Scientist: The target is a nucleotidyltransferase family protein from Hymenobacter.

Target sequence: MSPEHEQLYRRTLHALVEAGLEFCVIGSLALRWQCPTLAHWPAHDCDLLVPFDVAQLNRLVQLLQATGWELTLWQKPVPVPLTEAQLRGKYYLRARWQGAILDLSYENAFMRWEEFAPERHWQAGLPLASVPHLLYQCIRRNTPADREILRLCQAAGEASS

Starting minibinder: SEEINSRRRRMLVRAARDNGAEMKRLGKSKAELKEQMELALGVARMYDESNTPAVKKAIREAFA

Co-folded model of the target and the binder:
């Protein structure tokens, strides 16, 4: 991840917090920011978990578009305003800017907003999904990268005891 | 707290079981299943009441 992209993600996320919008950072970026063992883990995209709330999703779209992000829903320009019918079954919105990718996941089989949100970890003013929730996702997805993350976290937990 | 870490450990144990069931459904080998189950349960064993050494011990005991 380039320093320019990381700075862009952080500025964007702070703007979302300032606007009172609900989210938490998930995926490898959230792990990288919370786990020293993963500080150098290759993270390229920024992934967010957001509630499935049509009014809030429309506010997210408006703010991101106003700051310069191009948004798509399933590879098509995002409709404005979004309706529940347009969103249902499509899982996430994707925002792009100068090669940076910001995903807003509002529908996920393994990550429910109501379960993740109360345990959000606030770090440097940004809400991150808790490490146990992030490891839960790694176990359930079980990709080779997920397994390597699990190995690194387990080893660090044993060494730091 | 001990209650929070216990919930987190139980959640990760459930994740391990559910992933194991999915691997069986997909026809993964016994060796692959064993390796993943040991890894996932090892991760769950990291969580304990509020102390990293105690997390490792309590998690290991919870998988008896």
């Amino acid at each position: 991840m380039s320093p320019e992209h990381e700075q862009l993600y952080r500025r964007t996320l702070h703007a979302l917090v300032e606007a009172g919008l609900e989210f938490c950072v998930i995926g490898s970026l959230a792990l990288r920011w919370q786990c020293p063992t993963l500080a150098h883990w290759p993270a390229h995209d920024c992934d967010l978990l957001v509630p499935f709330d049509v009014a809030q999703l429309n506010r997210l779209v408006q703010l991101l578009q106003a700051t310069g992000w191009e948004l798509t829903l399933w590879q098509k320009p995002v409709p404005v305003p979004l309706t529940e019918a347009q969103l249902r079954g499509k899982y996430y919105l994707r925002a792009r800017w100068q090669g940076a990718i910001l995903d807003l996941s509002y529908e996920n089989a393994f990550m429910r907003w109501e379960e993740f949100a109360p345990e959000r970890h606030w770090q440097a003013g940004l809400p991150l999904a808790s490490v146990p929730h992030l490891l839960y996702q790694c176990i359930r997805r079980n990709t080779p990268a997920d397994r390597e993350i699990l190995r690194l976290c387990q080893a660090a937990g044993e060494a730091s005891s | 707290s001990e209650e929070i870490n216990s919930r987190r450990r139980r959640m990760l144990v459930r994740a391990a079981r559910d992933n194991g069931a999915e691997m069986k459904r997909l026809g993964k080998s016994k060796a692959e299943l064993k390796e993943q189950m040991e890894l996932a349960l090892g991760v769950a064993r990291m969580y304990d009441e509020s102390n990293t050494p105690a997390v490792k011990k309590a998690i290991r005991e919870a998988f008896a």

Colleague: All structures and binding effects here are computed, not measured.

Scientist: Would Val43→Asn in the binder be preferred over the starting design?

Colleague: No, the starting design is predicted to bind far better. Val43, in helix 2, rests against the target's Leu135 and Leu150, while the variant has no reliable modelled placement. A polar amide probably suits these leucines poorly, since they offer its side chain no hydrogen bonds.

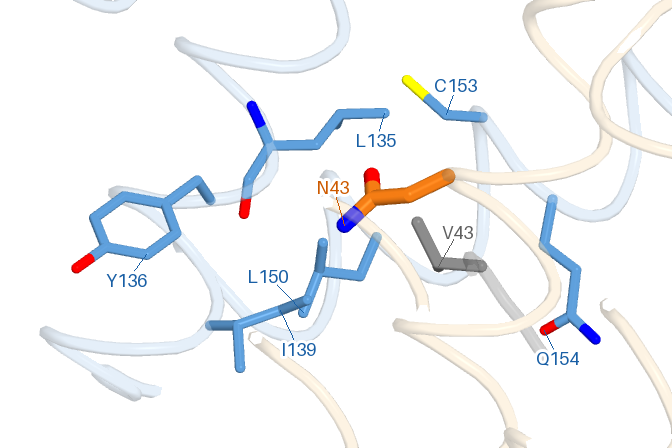
Val43→Asn, laid onto the earlier pose near Leu135 and Leu150, with the old side chain gray, the new one orange and target residues blue. Dashes in these pictures mark polar contacts in a single prediction; the discussion ignores those that don't recur across predictions.

Scientist: Does Ala40→Ser hurt or help?

Colleague: It hurts predicted binding badly. Ala40, also in helix 2, lies against the target's Ile139, and with serine the complex becomes uncertain. Serine is hardly larger, so the likely cost is putting a hydroxyl against a hydrophobic surface.

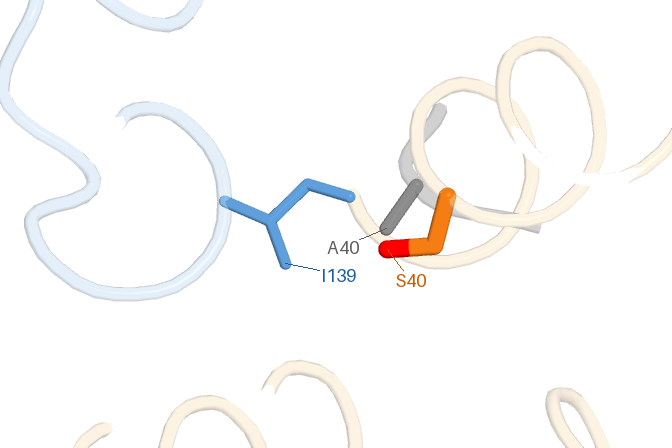
Ala40→Ser beside the target's Ile139.

Scientist: Is Ala16→His worse than the starting design?

Colleague: Yes, far worse in the predictions. Ala16, in helix 1, only grazes the target's Ile139, and the histidine variant finds no convincing position. There may be too little room for a ring, even where the original contact is slight.

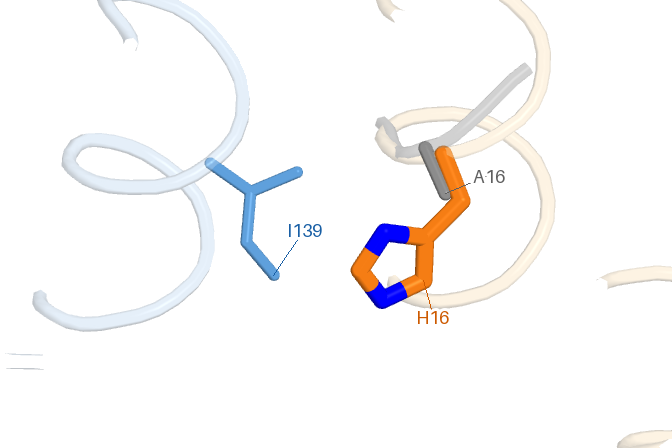
Ala16→His near the target's Ile139.

Scientist: Would Ala15→Met be preferred?

Colleague: No, the starting design keeps a large predicted advantage. Ala15 in helix 1 nestles against the target's Tyr136, Ile139 and Arg140. Methionine instead meets Pro132, His133 and Tyr136 as the binder shifts. The binder's Glu22 and Gln36 gain contacts, but its Arg8 loses the salt bridge to the target's Glu119. The longer side chain seems to force the helix out of its seat.

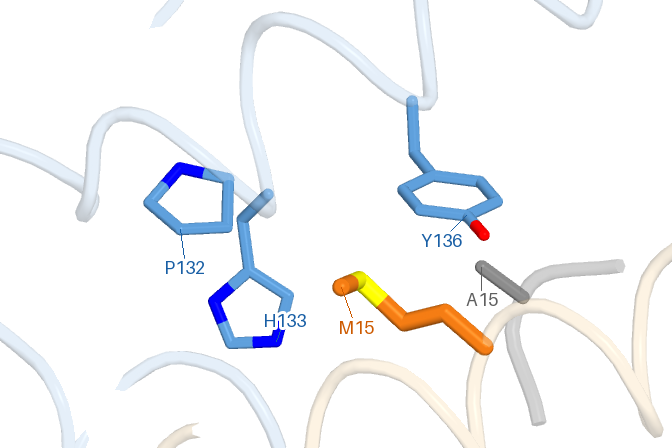
Ala15→Met with the target's Pro132, His133 and Tyr136, the old binder laid onto the new pose.

Scientist: Does Arg8→Ile help or hurt?

Colleague: Neither, as modelled, so we keep arginine. This helix 1 residue pairs with the target's Glu119 and touches Pro132. Isoleucine gives up the salt bridge, retains Pro132 and adds Leu135. The binder shifts, its Arg14 pairing with the target's Glu115 while its Leu12 loses contacts. Those gains and losses plausibly cancel.

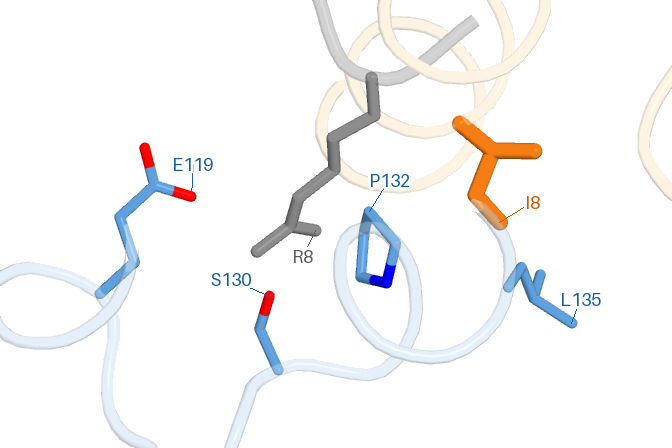
Arg8→Ile among the target's Glu119, Ser130, Pro132 and Leu135.

Scientist: Is Glu35→Tyr worse for binding?

Colleague: Yes, it is predicted to be much worse. Glu35 in helix 2 forms a salt bridge with the target's Arg151, and the tyrosine variant cannot be placed with confidence. The bulky ring may be hard to accommodate, though without a dependable structure that is a guess.

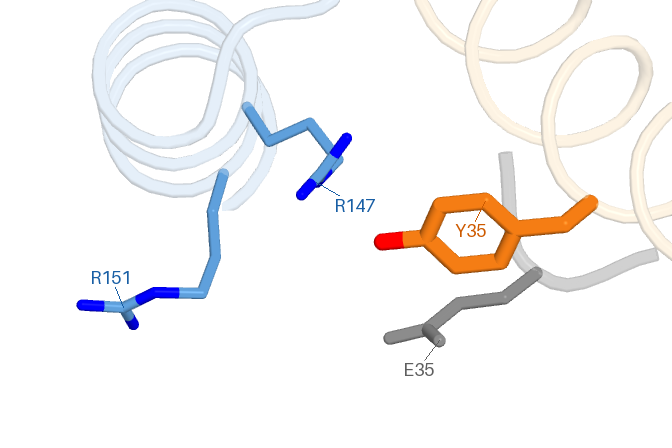
Glu35→Tyr near the target's Arg147 and Arg151.

Scientist: Would Glu35→Asn be preferred over the starting design?

Colleague: Yes, it is predicted to bind better, and it becomes the working design. The salt bridge to the target's Arg151 disappears, and asparagine makes no lasting contact of its own. The binder settles differently: in helix 1, Ile4 reaches the target's Glu119 and Arg7 reaches Glu115 and Pro118, while Met11, Leu12 and Ala15 each give up some packing. The benefit may come from this repositioning. It also suggests that losing the salt bridge alone does not explain the tyrosine result.

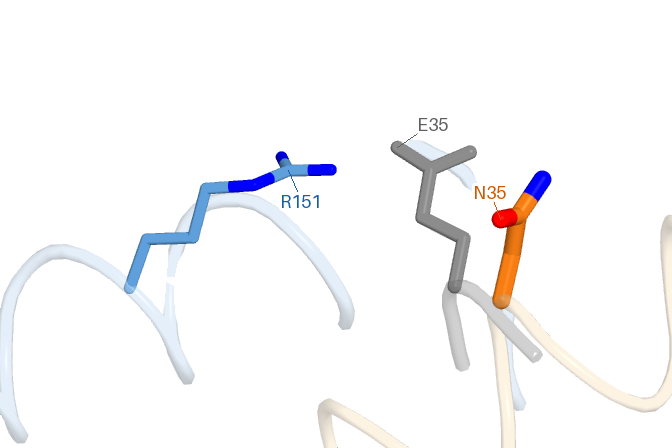
Glu35→Asn beside the target's Arg151.

Scientist: With Asn35 in place, does Arg7→Lys hurt or help?

Colleague: It hurts, with a large predicted loss. Arg7 lies along the target's Glu115, Pro118 and Glu119, forming a salt bridge with the last. Lysine holds none of these consistently, and the binder's Ile4 also leaves Glu119. Positive charge alone appears insufficient; arginine's reach and flat, hydrogen-bonding guanidinium group probably matter.

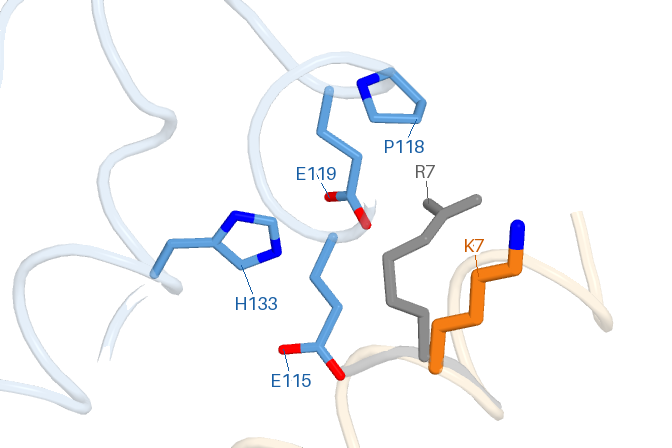
Arg7→Lys with the target's Glu115, Pro118, Glu119 and His133.

Scientist: Is Met11→Asp worse than the working design?

Colleague: Yes, its computed binding is weaker. Met11 in helix 1 spreads across the target's Glu115, Phe116, His133 and Tyr136. Aspartate keeps only the packing with Tyr136 and brings a negative charge close to Glu115. Repulsion and the loss of a flexible nonpolar chain among aromatic rings probably both contribute.

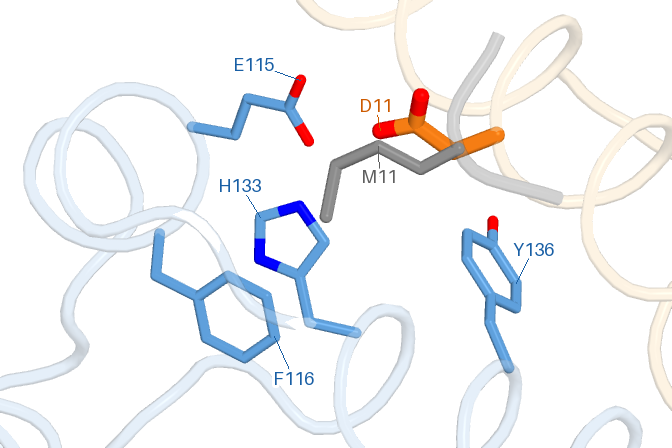
Met11→Asp among the target's Glu115, Phe116, His133 and Tyr136.

Scientist: Would Met46→Leu be preferred?

Colleague: No, the working design is expected to bind far better. Met46 in helix 2 touches the target's Leu135 and Gln154, whereas leucine meets Gly157 instead. Over in helix 1, Ile4 and Arg7 lose contacts too. Both residues are hydrophobic, so shape is the likely issue: shorter, branched leucine may not fit where methionine bends into place.

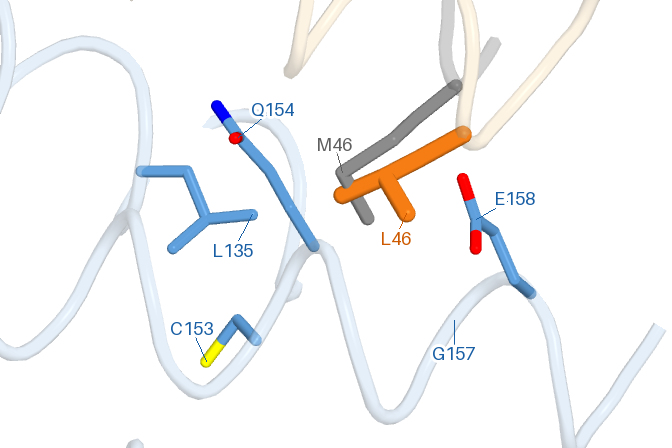
Met46→Leu near the target's Leu135, Cys153, Gln154, Gly157 and Glu158.

Scientist: Does Asp18→His help or hurt?

Colleague: It helps predicted binding, so the working design now carries His18 along with Asn35. Aspartate at this helix 1 position touches the target's Arg140, and histidine keeps that contact while adding Phe110. A ring can lie against both an aromatic side chain and arginine's flat end, which may explain the gain. The binder's Ala15 also regains the target's Ile139, although its Gln36 loses a hydrogen bond to that residue's backbone.

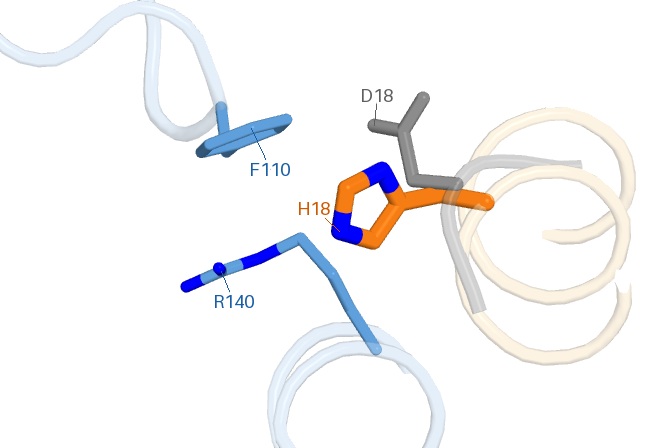
Asp18→His with the target's Phe110 and Arg140.

Scientist: Is Ile4→Val worse than this working design?

Colleague: No, they're comparable in the predictions, and Ile4 stays. Near the start of helix 1, either side chain leans on the target's Glu119. Isoleucine's extra carbon apparently adds little.

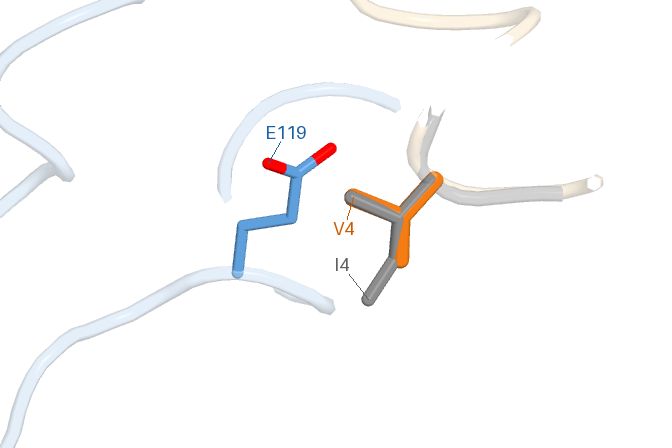
Ile4→Val beside the target's Glu119.

Scientist: Would His18→Trp be preferred?

Colleague: No, neither is predicted to bind better, so histidine remains. Tryptophan touches the same target residues, Phe110 and Arg140, with some contacts exchanged nearby. That fits the idea that having a ring matters here, while enlarging it brings nothing further.

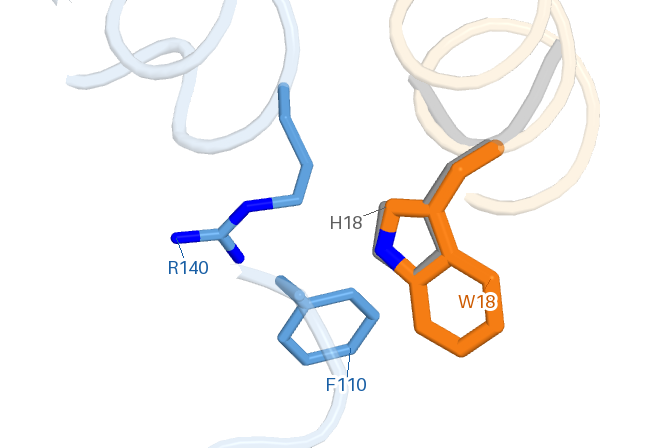
His18→Trp with the target's Phe110 and Arg140.

Scientist: Does Arg14→Tyr hurt or help?

Colleague: It hurts modelled binding. Arg14 in helix 1 forms a salt bridge with the target's Glu115, despite sitting near the like-charged Arg112. Tyrosine removes both interactions and merely brushes Phe110, while the binder's Arg7 and Arg8 lose some packing. The salt bridge seems worth more than relief from the repulsion.

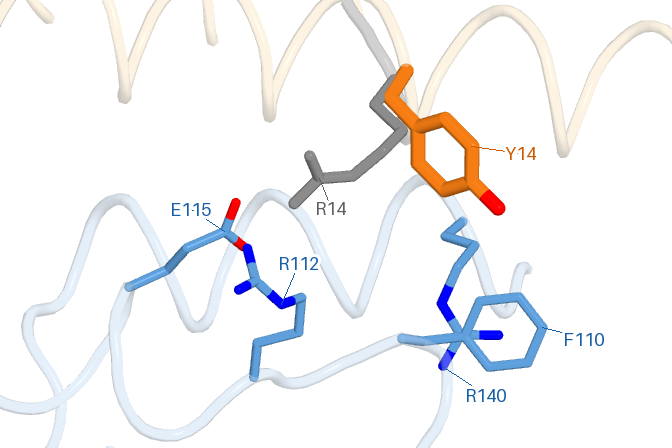
Arg14→Tyr among the target's Phe110, Arg112, Glu115 and Arg140.

Scientist: Is Arg7→Tyr worse than the working design?

Colleague: Yes, by a wide predicted margin. Arginine contacts the target's Glu115 and Pro118 and pairs with Glu119, but tyrosine leaves the binder without a trustworthy placement. Taken with lysine, this suggests the acidic patch needs arginine's charge and shape together.

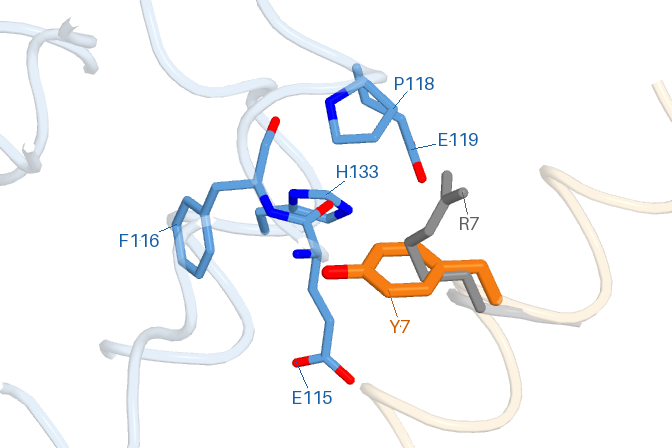
Arg7→Tyr, laid onto the earlier pose near the target's Glu115, Pro118 and Glu119.

Scientist: Would Arg10→Tyr be preferred?

Colleague: No, predicted binding is about the same, and we keep Arg10. It sits in helix 1 with no persistent hold on the target, and tyrosine only skims Glu115. The binder's Arg7 gains a hydrogen bond to that glutamate's backbone, without evident benefit. Position 10 looks peripheral.

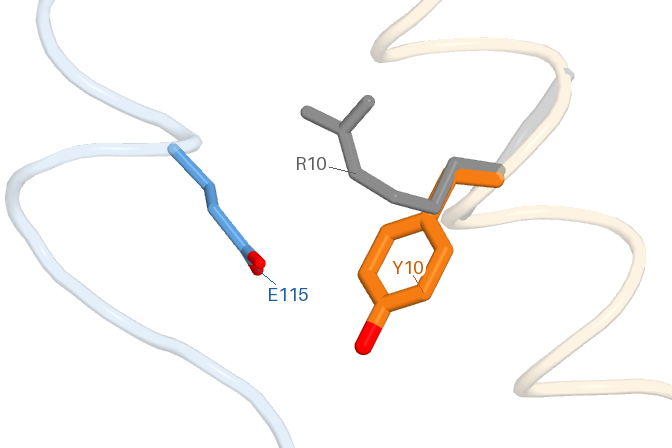
Arg10→Tyr near the target's Glu115.

Scientist: Does Gly42→Ala help or hurt?

Colleague: Neither, by the predictions, so Gly42 stays. Alanine's methyl group turns a glancing contact between helix 2 and the target's Gln154 into a fuller one. However, the binder's Leu39 loses its backbone hydrogen bond with Gln154, and its Gln36 loses packing against the target's Asn142. These changes may offset one another.

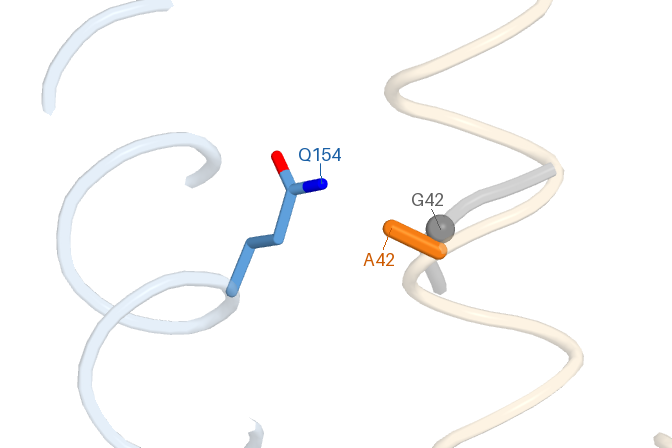
Gly42→Ala beside the target's Gln154.

Scientist: Is Leu39→Asn worse for binding?

Colleague: Yes, it is predicted to be worse. Leu39 in helix 2 presses against the target's Arg147 and Leu150 and makes that backbone hydrogen bond with Gln154. Asparagine reaches these residues only lightly. Leucine probably suits the site because it covers both Leu150 and the nonpolar stem of Arg147, which a polar amide does poorly.

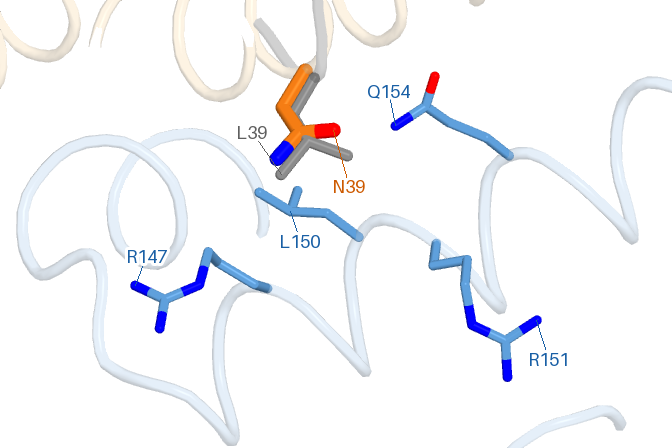
Leu39→Asn among the target's Arg147, Leu150, Arg151 and Gln154.

Scientist: Which design comes out best overall?

Colleague: The one carrying Asp18→His/Glu35→Asn. It is predicted to bind far better than the starting design, with a confidently modelled interface.

Final sequence: SEEINSRRRRMLVRAARHNGAEMKRLGKSKAELKNQMELALGVARMYDESNTPAVKKAIREAFA

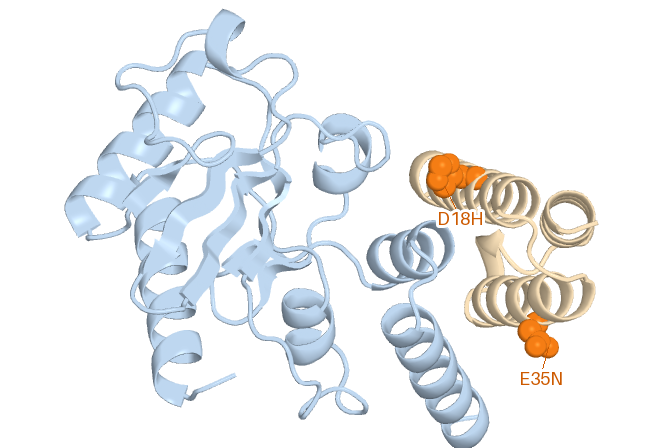
The final complex, target pale blue and binder pale orange, with the substituted side chains His18 and Asn35 as orange spheres.

Scientist: What does this target want from a binder?

Colleague: The predictions favor a close-fitting hydrophobic center with specific polar contacts around it. On the binder's helix 1, that means arginine at 7 and 14 for the target's Glu119 and Glu115, methionine at 11 against Phe116, His133 and Tyr136, and a ring, histidine or tryptophan, at 18 beside Phe110 and Arg140. Alanine suits 15 and 16, near the target's Ile139.

On helix 2, they favor Leu39, Ala40, Val43 and Met46, facing the surface formed by the target's Leu135, Ile139 and Leu150. Position 35 does better with small, neutral asparagine than with glutamate or tyrosine. Positions 4, 8, 10 and 42 tolerate the substitutions tried, though 8 was varied only in the starting design.

They argue against polar side chains at 39, 40 and 43, bulk at 15 and 16, and negative charge at 11. Even conservative substitutions, lysine at 7 or leucine at 46, are predicted to cost heavily, so shape seems to matter there as well as chemical class.